The target was a bacterial periplasmic heavy metal sensor.

Target sequence: MRRLFLPLCLGLLAMAAADPARAFDNLNTMDRYQEEVKRQKLGPALGVDQQTVERLLQIDQRYKPLKEQAKKEALASFQQLQQVMRSPSPPEGQVRAILTQMIKARRESLNLQERQLEEEMAVLTPVQQARYLMFLMGLRKQMAQEALNLRGSPQREAKPLAPPRELPVVRPGP

Starting minibinder sequence: GLSPKADVFFAVFQALAVDAEDPFQMQDAFNEANEIIQKAGFEPITREDLEEIYDHYKAEGNEENVKVAKTLIDLYDASQQ

Backbone model:
Amino acid sequence: MRRLFLPLCLGLLAMAAADPARAFDNLNTMDRYQEEVKRQKLGPALGVDQQTVERLLQIDQRYKPLKEQAKKEALASFQQLQQVMRSPSPPEGQVRAILTQMIKARRESLNLQERQLEEEMAVLTPVQQARYLMFLMGLRKQMAQEALNLRGSPQREAKPLAPPRELPVVRPGP
Amino acid sequence: GLSPKADVFFAVFQALAVDAEDPFQMQDAFNEANEIIQKAGFEPITREDLEEIYDHYKAEGNEENVKVAKTLIDLYDASQQ
């Protein structure tokens, strides 16, 4: 019996795997690339099977929109504070309200991080959880290095069709 | 086209910031991206570089990257007081 779902799954994987340079075009494409790296590499890194990897990805997917909303609120409050503090006499009540909202947004973000950690530790041993945190730290650094290599590469910006330039021969000008 | 410094900085920043959850983590990502490009031989990022990024993506109609560029300008300005 043939399934019609293969093209959707392969399309997502092919987009992320086929062109890593496009993965670095924006935050959304980088997030998808990061998810694919996790899907491919978490099992060996943690010593867990693919079923456990999929459970970790599902936990991440559930928290992602909640964490995104908390991030939007924190950024909005930060930008509001910057604007208000450009005044030589910022309104005290407005500053208090903005600071209160910033503290609330930060507390919400920390609560979401704690809840996600608790769900992950229901699936992982403490040692596996520590390996997961180390993996995420390494992945962040690895992606930064890949972005540097891909965007800073002369081959990415200039094709080798340029004529070879050996030694310049300088002639006296007028 | 973006200057090589602006292009590299923007990509490195986004890679470092993909999981940032608050403005302080975004500022840390900014500072780290600035260190990374300097170790690679670029001068430090300037406000003019960030404005170039903003203008580039605004001309392309890339609203997501315009928002990121605006956040970068805000982070830069906050660090200057």
């Amino acid at each position: 019996m043939r399934r019609l779902f293969l093209p959707l799954c392969l399309g997502l994987l092919a987009m992320a795997a086929a062109d890593p340079a496009r993965a670095f075009d924006n935050l959304n494409t980088m997030d998808r690339y990061q998810e694919e790296v996790k899907r491919q590499k978490l099992g060996p890194a943690l010593g867990v099977d693919q079923q456990t990897v999929e459970r970790l990805l599902q936990i991440d997917q559930r928290y992602k929109p909640l964490k995104e909303q908390a991030k939007k609120e924190a950024l909005a409050s930060f930008q509001q504070l910057q604007q208000v503090m450009r005044s030589p006499s910022p309104p005290e009540g407005q500053v208090r309200a903005i600071l209160t909202q910033m503290i609330k947004a930060r507390r919400e973000s920390l609560n979401l991080q704690e809840r996600q950690l608790e769900e992950e530790m229901a699936v992982l041993t403490p040692v596996q959880q520590a390996r997961y945190l180390m993996f995420l730290m390494g992945l962040r650094k690895q992606m930064a290095q890949e972005a540097l290599n891909l965007r800073g590469s002369p081959q990415r910006e200039a094709k080798p069709l340029a004529p070879p330039r050996e030694l310049p021969v300088v002639r006296p000008g007028p | 086209g973006l200057s090589p410094k602006a292009d590299v900085f923007f990509a490195v920043f986004q890679a470092l910031a993909v999981d940032a959850e608050d403005p302080f983590q975004m500022q840390d990502a900014f500072n780290e991206a600035n260190e990374i490009i300097q170790k690679a031989g670029f001068e430090p990022i300037t406000r003019e570089d960030l404005e170039e990024i903003y203008d580039h993506y605004k001309a392309e109609g890339n609203e997501e990257n315009v928002k990121v560029a605006k956040t970068l300008i805000d982070l830069y300005d906050a660090s200057q007081q």

All structures and binding effects described here were predicted by computation, and none was measured.

The first mutant combined D7R, E21R and A29N and was predicted to bind much worse than the starting design. Binder D7 had formed salt bridges with target R151 and R156, whereas arginine, despite hydrogen bonding to the R151 backbone, brought like charges together. Binder R21 lost the salt bridge to target K67 and the hydrogen bond to Q113. Binder N29 gained a hydrogen bond to target R140, but the charge reversals beside basic residues probably outweighed it.

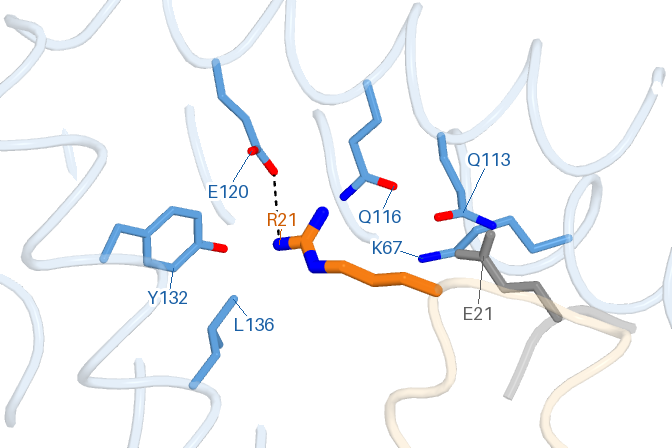
E21R near target K67 and Q113, with the old binder laid onto the new pose, the old side chain in gray, the new one in orange and target residues in blue. The close-ups each come from a single predicted structure, whose polar contacts are dashed; only those that persist from model to model count as bonds in the text.

For Q14W, in the binder's first helix, the predicted effect was negative. Glutamine had rested against target N26, L27 and M30 and hydrogen bonded to the L27 backbone. Tryptophan lay against target F24 and L27 without that bond, and neighbouring binder A15 lost contact with M30. The rigid ring seemed a poor replacement for a slender, flexible amide.

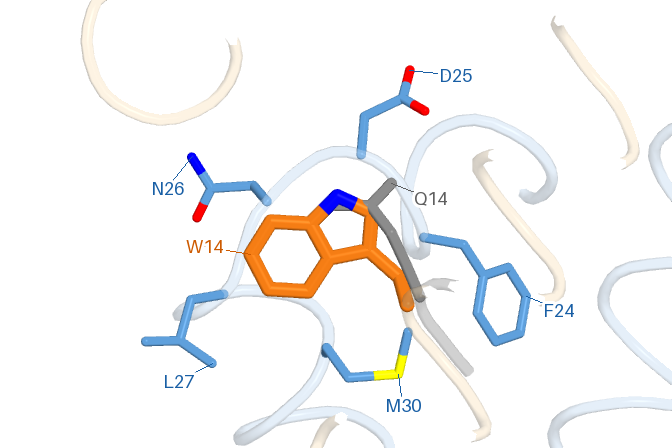
Q14W beside target F24, D25, N26, L27 and M30.

A mutant carrying A15E and D77E was predicted to bind worse. Binder A15 had nestled among target F24, M30, M143 and A144; glutamate kept all but F24, and the binder shifted on the target. In the fourth helix, E77 formed a salt bridge with target R86, which aspartate had only grazed. Placing a carboxylate in the nonpolar patch around position 15 plausibly cost more than this bridge returned.

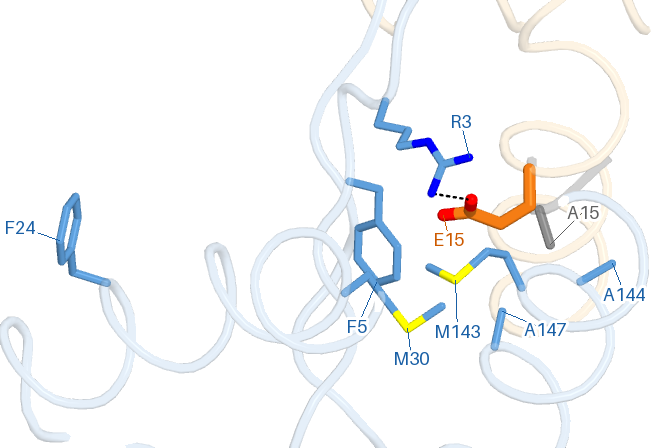
A15E among target F24, M30, M143, A144 and A147.

With F13Y, the design was predicted to bind better, and this mutant became the incumbent. Neither ring made steady contact with the target from this first-helix position. Elsewhere, binder E21 now packed against target K67, and binder M26 against K71. The added hydroxyl may have subtly adjusted the binder's own structure, but the contacts did not establish a cause.

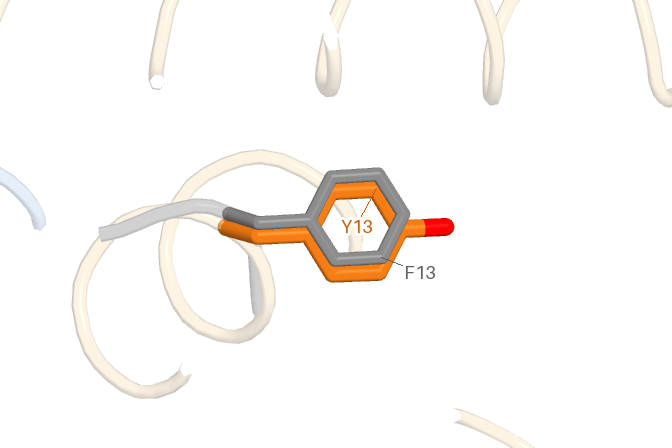
F13Y, with no target residue close enough to be drawn.

The substitution V8L had a negative predicted effect relative to the new incumbent. Leucine touched the same target residues as valine: L148, R151 and G152. However, binder V12 lost its packing against target A147 and L148, and binder A40 lost L148. The longer side chain probably wedged these surfaces apart.

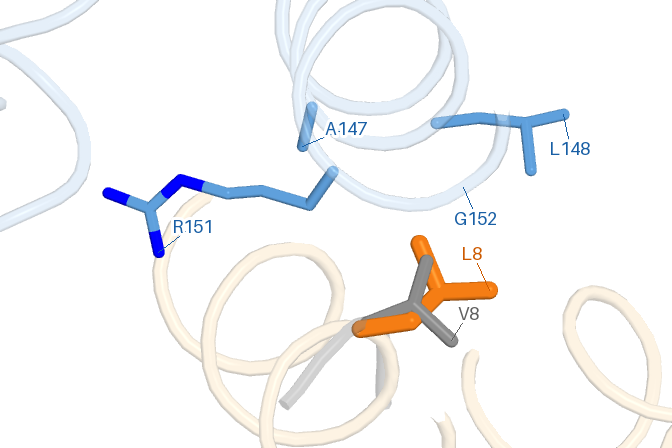
V8L beside target A147, L148, R151 and G152.

The L16D mutant was predicted to bind much worse. Near the end of the binder's first helix, leucine had packed against target R140 and A144 while its backbone hydrogen bonded to R140. Aspartate scarcely reached either residue and lost the bond. Although an acid might seem a natural partner for arginine, this site apparently needed nonpolar bulk, which can lie along an arginine's hydrocarbon stem.

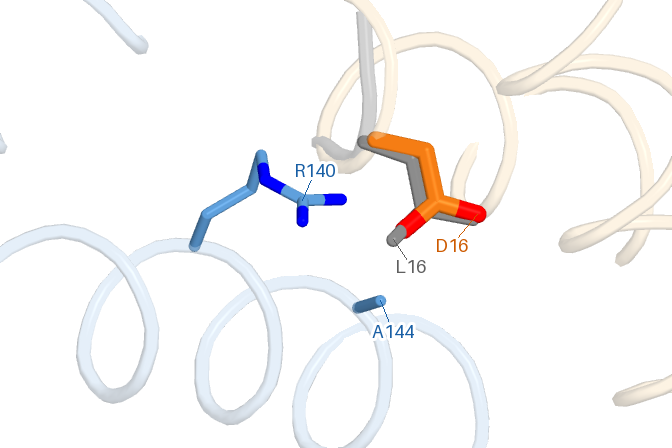
L16D beside target R140 and A144.

Together, D22M, F24E and M26D had a strongly negative predicted effect. In the incumbent, the binder's loop residue D22 lay at the fringe of target K71 and A74, while its second helix set F24 against target R106 and M26 against K71. The mutant could not be placed on the target with confidence, so its contacts were unknown. Replacing large hydrophobic side chains with acids may have undermined this region, but no single substitution could be blamed.

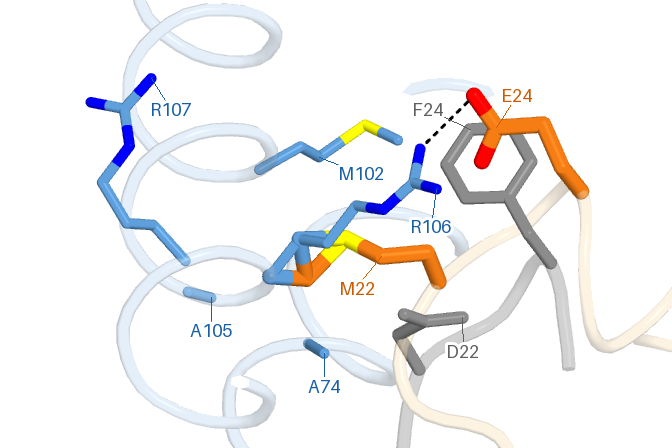
D22M and F24E, with target A74, M102, A105, R106 and R107.

The combination of A17F, D19E and E43L was predicted to bind much worse. Binder F17 packed against target L27 and K71, where alanine had only brushed L27. Binder position 19 remained marginal, and position 43 had no steady contact. Meanwhile, binder Q14 lost its hydrogen bond to the target L27 backbone, and binder E21 its bond to Q113 and packing against K67. The new ring may have displaced established interactions.

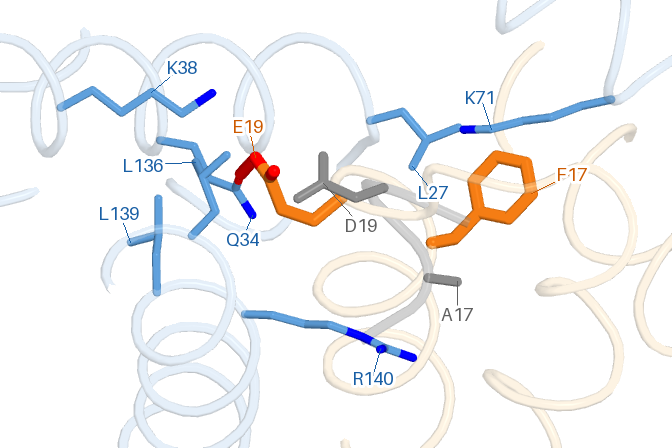
A17F and D19E, with target L27, Q34, K71 and R140.

Pairing L16N with G41L gave a negative predicted effect. Like aspartate, asparagine at binder position 16 made only glancing contact with target R140 and A144 and lost the backbone hydrogen bond. Binder loop position 41 stayed clear of the target, and binder P23 lost target L75. The result was consistent with a need for hydrophobic packing at position 16, although losing the loop glycine could also have mattered.

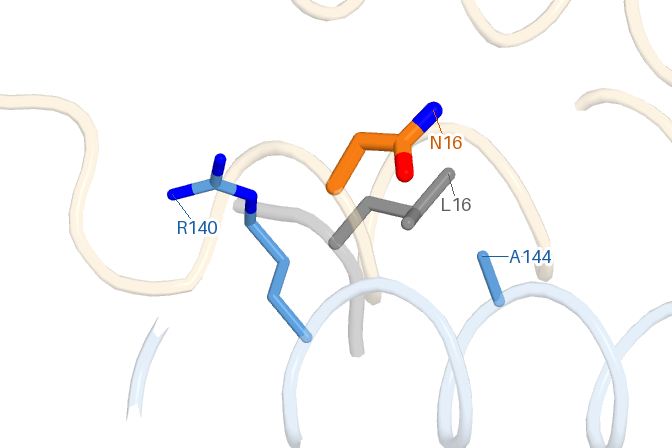
L16N beside target R140 and A144.

A mutant with A17S, A29E and F42I was predicted to bind much worse. Binder positions 17 and 29 remained peripheral, and E29 formed no salt bridge with nearby target R140. Binder F42 had rested on target G152, a contact isoleucine did not keep. Binder P23 also came away from target L75 and F78, and binder E21 stopped packing against K67. The disturbance was thus widespread, and its source unresolved.

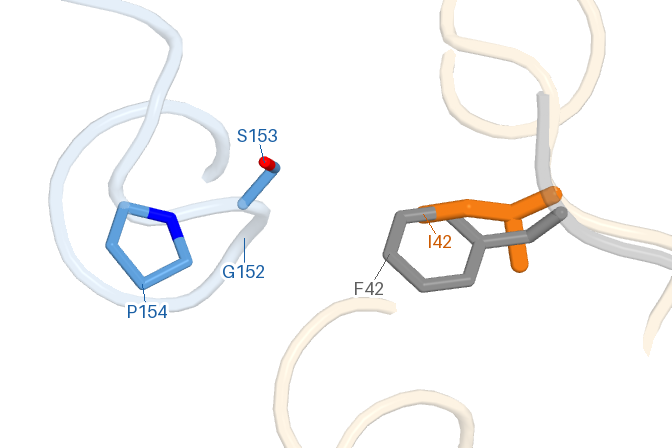
F42I near target G152, S153 and P154.

Predicted binding was essentially unchanged by the binder substitution F24L, and the incumbent was retained. Phenylalanine had packed against target R106, which leucine only skimmed. That aromatic contact therefore appeared dispensable, at least while the side chain stayed hydrophobic.

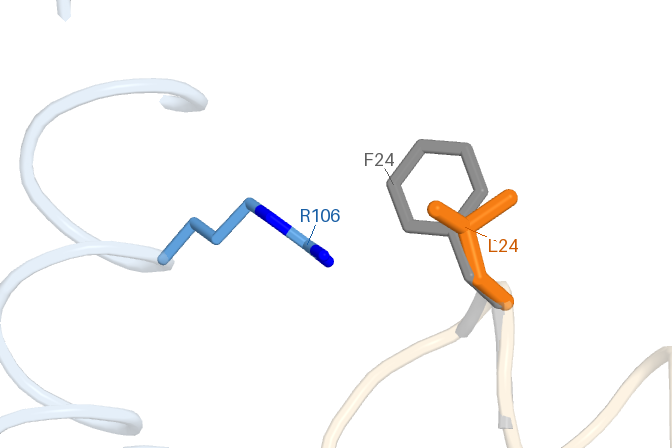
Binder F24L beside target R106.

For A20S with G41V, the predicted effect was strongly negative. Both positions lay in binder loops: residue 20 grazed target K71 before and after, and residue 41 had no steady contact in either form. The contacts offered no explanation. Glycine permits backbone angles that valine resists, so loop strain was one possibility, which would also fit the earlier mutant containing G41L.

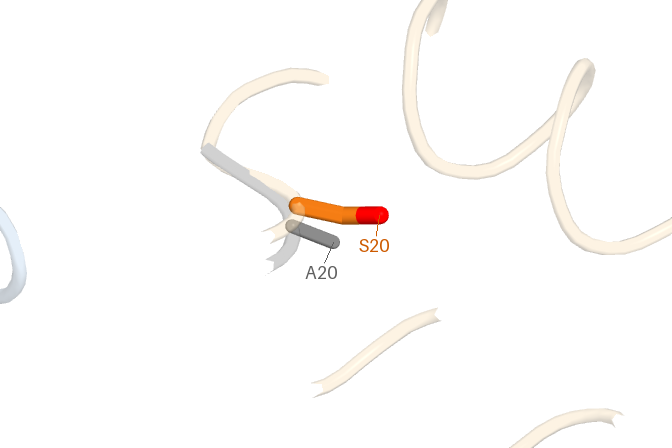
A20S, with no target residue near enough to be drawn.

The mutant combining E21I and I36Y was predicted to bind better and replaced the incumbent. Binder I21 gave up glutamate's salt bridge to target K67 and hydrogen bond to Q113, but still packed against both, and added packing and a backbone hydrogen bond with S109. In the second helix, Y36 rested on target A144, which isoleucine had hardly reached. Binder Q25 also gained a hydrogen bond to target Q113. Either substitution could have driven the gain, but the K67 salt bridge was evidently not essential.

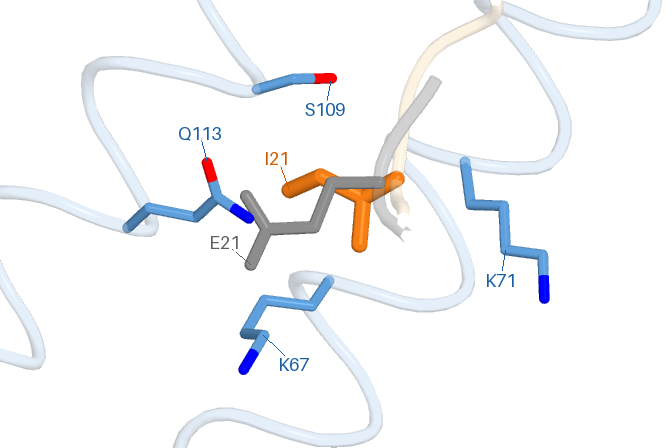
E21I among target K67, K71, S109 and Q113.

Introducing V8A, N31E and Q38E had a positive predicted effect, and all were carried into the next incumbent. Binder A8 only lightly touched target L148, R151 and G152, against which valine had packed, while adjacent binder D7 gained packing against R151. Positions 31 and 38, in the second helix, made no steady target contact before or after. Relief of crowding at position 8 would agree with the V8L result, though the added glutamates might instead have helped through long-range attraction to the target's basic residues.

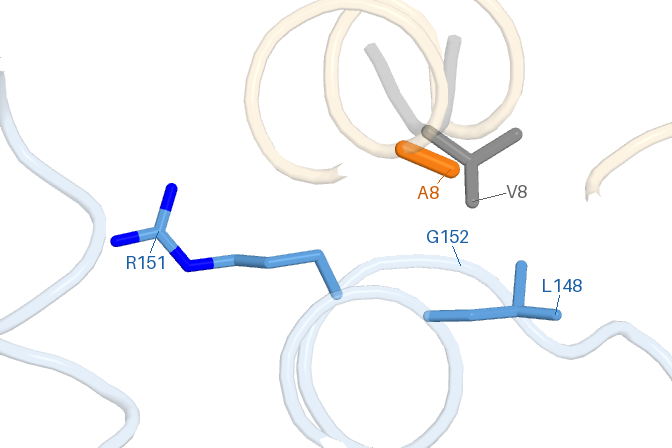
V8A beside target L148, R151 and G152.

The mutant bearing L16V, V68I and A78Y was predicted to bind worse. Binder V16 preserved the backbone hydrogen bond to target R140 but lost leucine's packing against R140 and A144. In the fourth helix, I68 touched target L27 as valine had, and Y78 extended alanine's contact with target F78 to Q82. Binder I21 lost its backbone bond to target S109. Alongside the earlier replacements of L16, this suggested that leucine's reach mattered as well as its hydrophobicity.

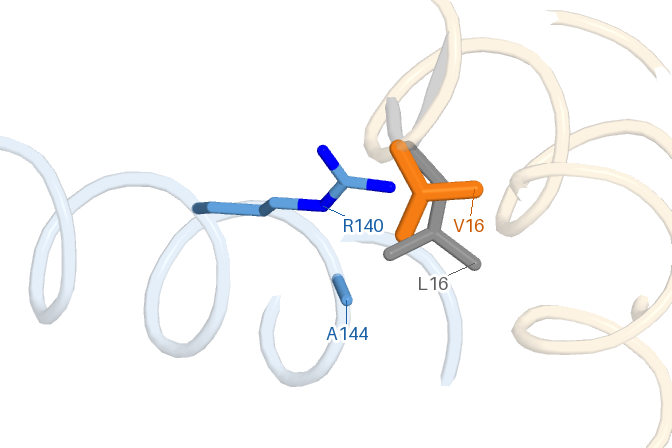
L16V beside target R140 and A144.

For A11K, the predicted effect was negative. Binder A11 had sat against target R151, whereas lysine lay against target F24 instead. Binder A15 lost contact with target M30, and binder F42 with G152. A long, positive side chain probably fitted poorly in a close approach to arginine.

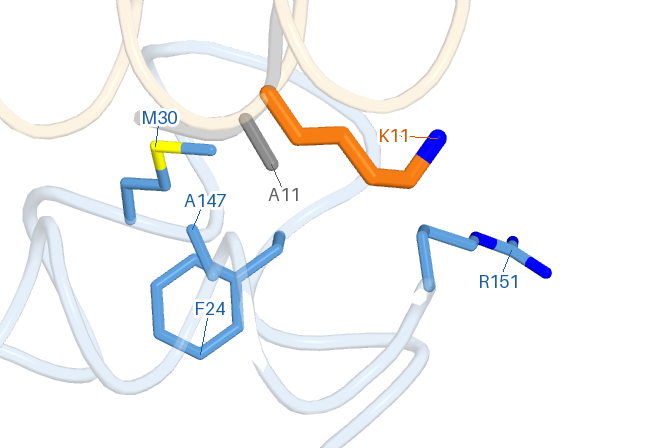
A11K among target F24, M30, A147 and R151.

The best design overall carried V8A, F13Y, E21I, N31E, I36Y and Q38E. It was predicted to bind much better than the starting design, with a confidently modelled interface.

Final sequence: GLSPKADAFFAVYQALAVDAIDPFQMQDAFEEANEYIEKAGFEPITREDLEEIYDHYKAEGNEENVKVAKTLIDLYDASQQ

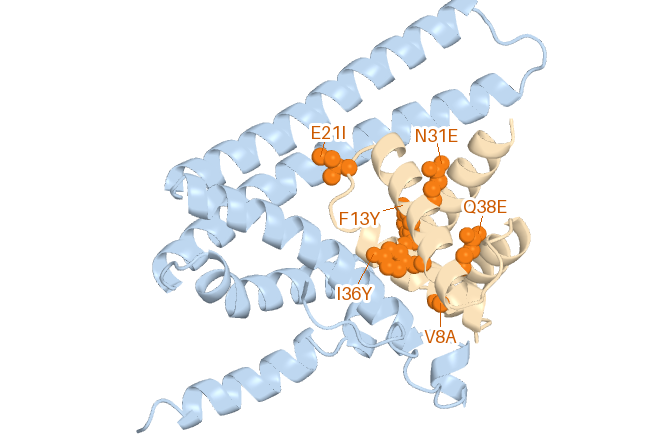
The final complex, with the target in pale blue, the binder in pale orange and side chains that differ from the start as orange spheres.

Against this target, the predictions favored a closely fitted first helix. This meant an acid at binder position 7 facing target R151, small side chains at 8, 11 and 15, valine at 12 against A147 and L148, glutamine at 14 bonding to the L27 backbone, and leucine at 16 across R140 and A144. Tyrosine was preferred to phenylalanine at binder position 13, despite making no steady contact.

Beyond that helix, the favored design paired binder I21, against target K67, S109 and Q113, with binder Y36, against A144 and L148. Binder P23, M26, L75 and A78 covered the target surface formed by K71, A74, L75 and F78, while binder D22 and E32 formed salt bridges with target R106 and R140. Binder position 24 tolerated either phenylalanine or leucine.

The predictions argued against extra bulk at binder positions 8, 11 and 14, and against shorter or polar side chains at 16. Less certainly, because these substitutions came in combinations, they disfavored arginine at 7 and 21, acids at 15, 24 and 26, and replacement of G41 or F42.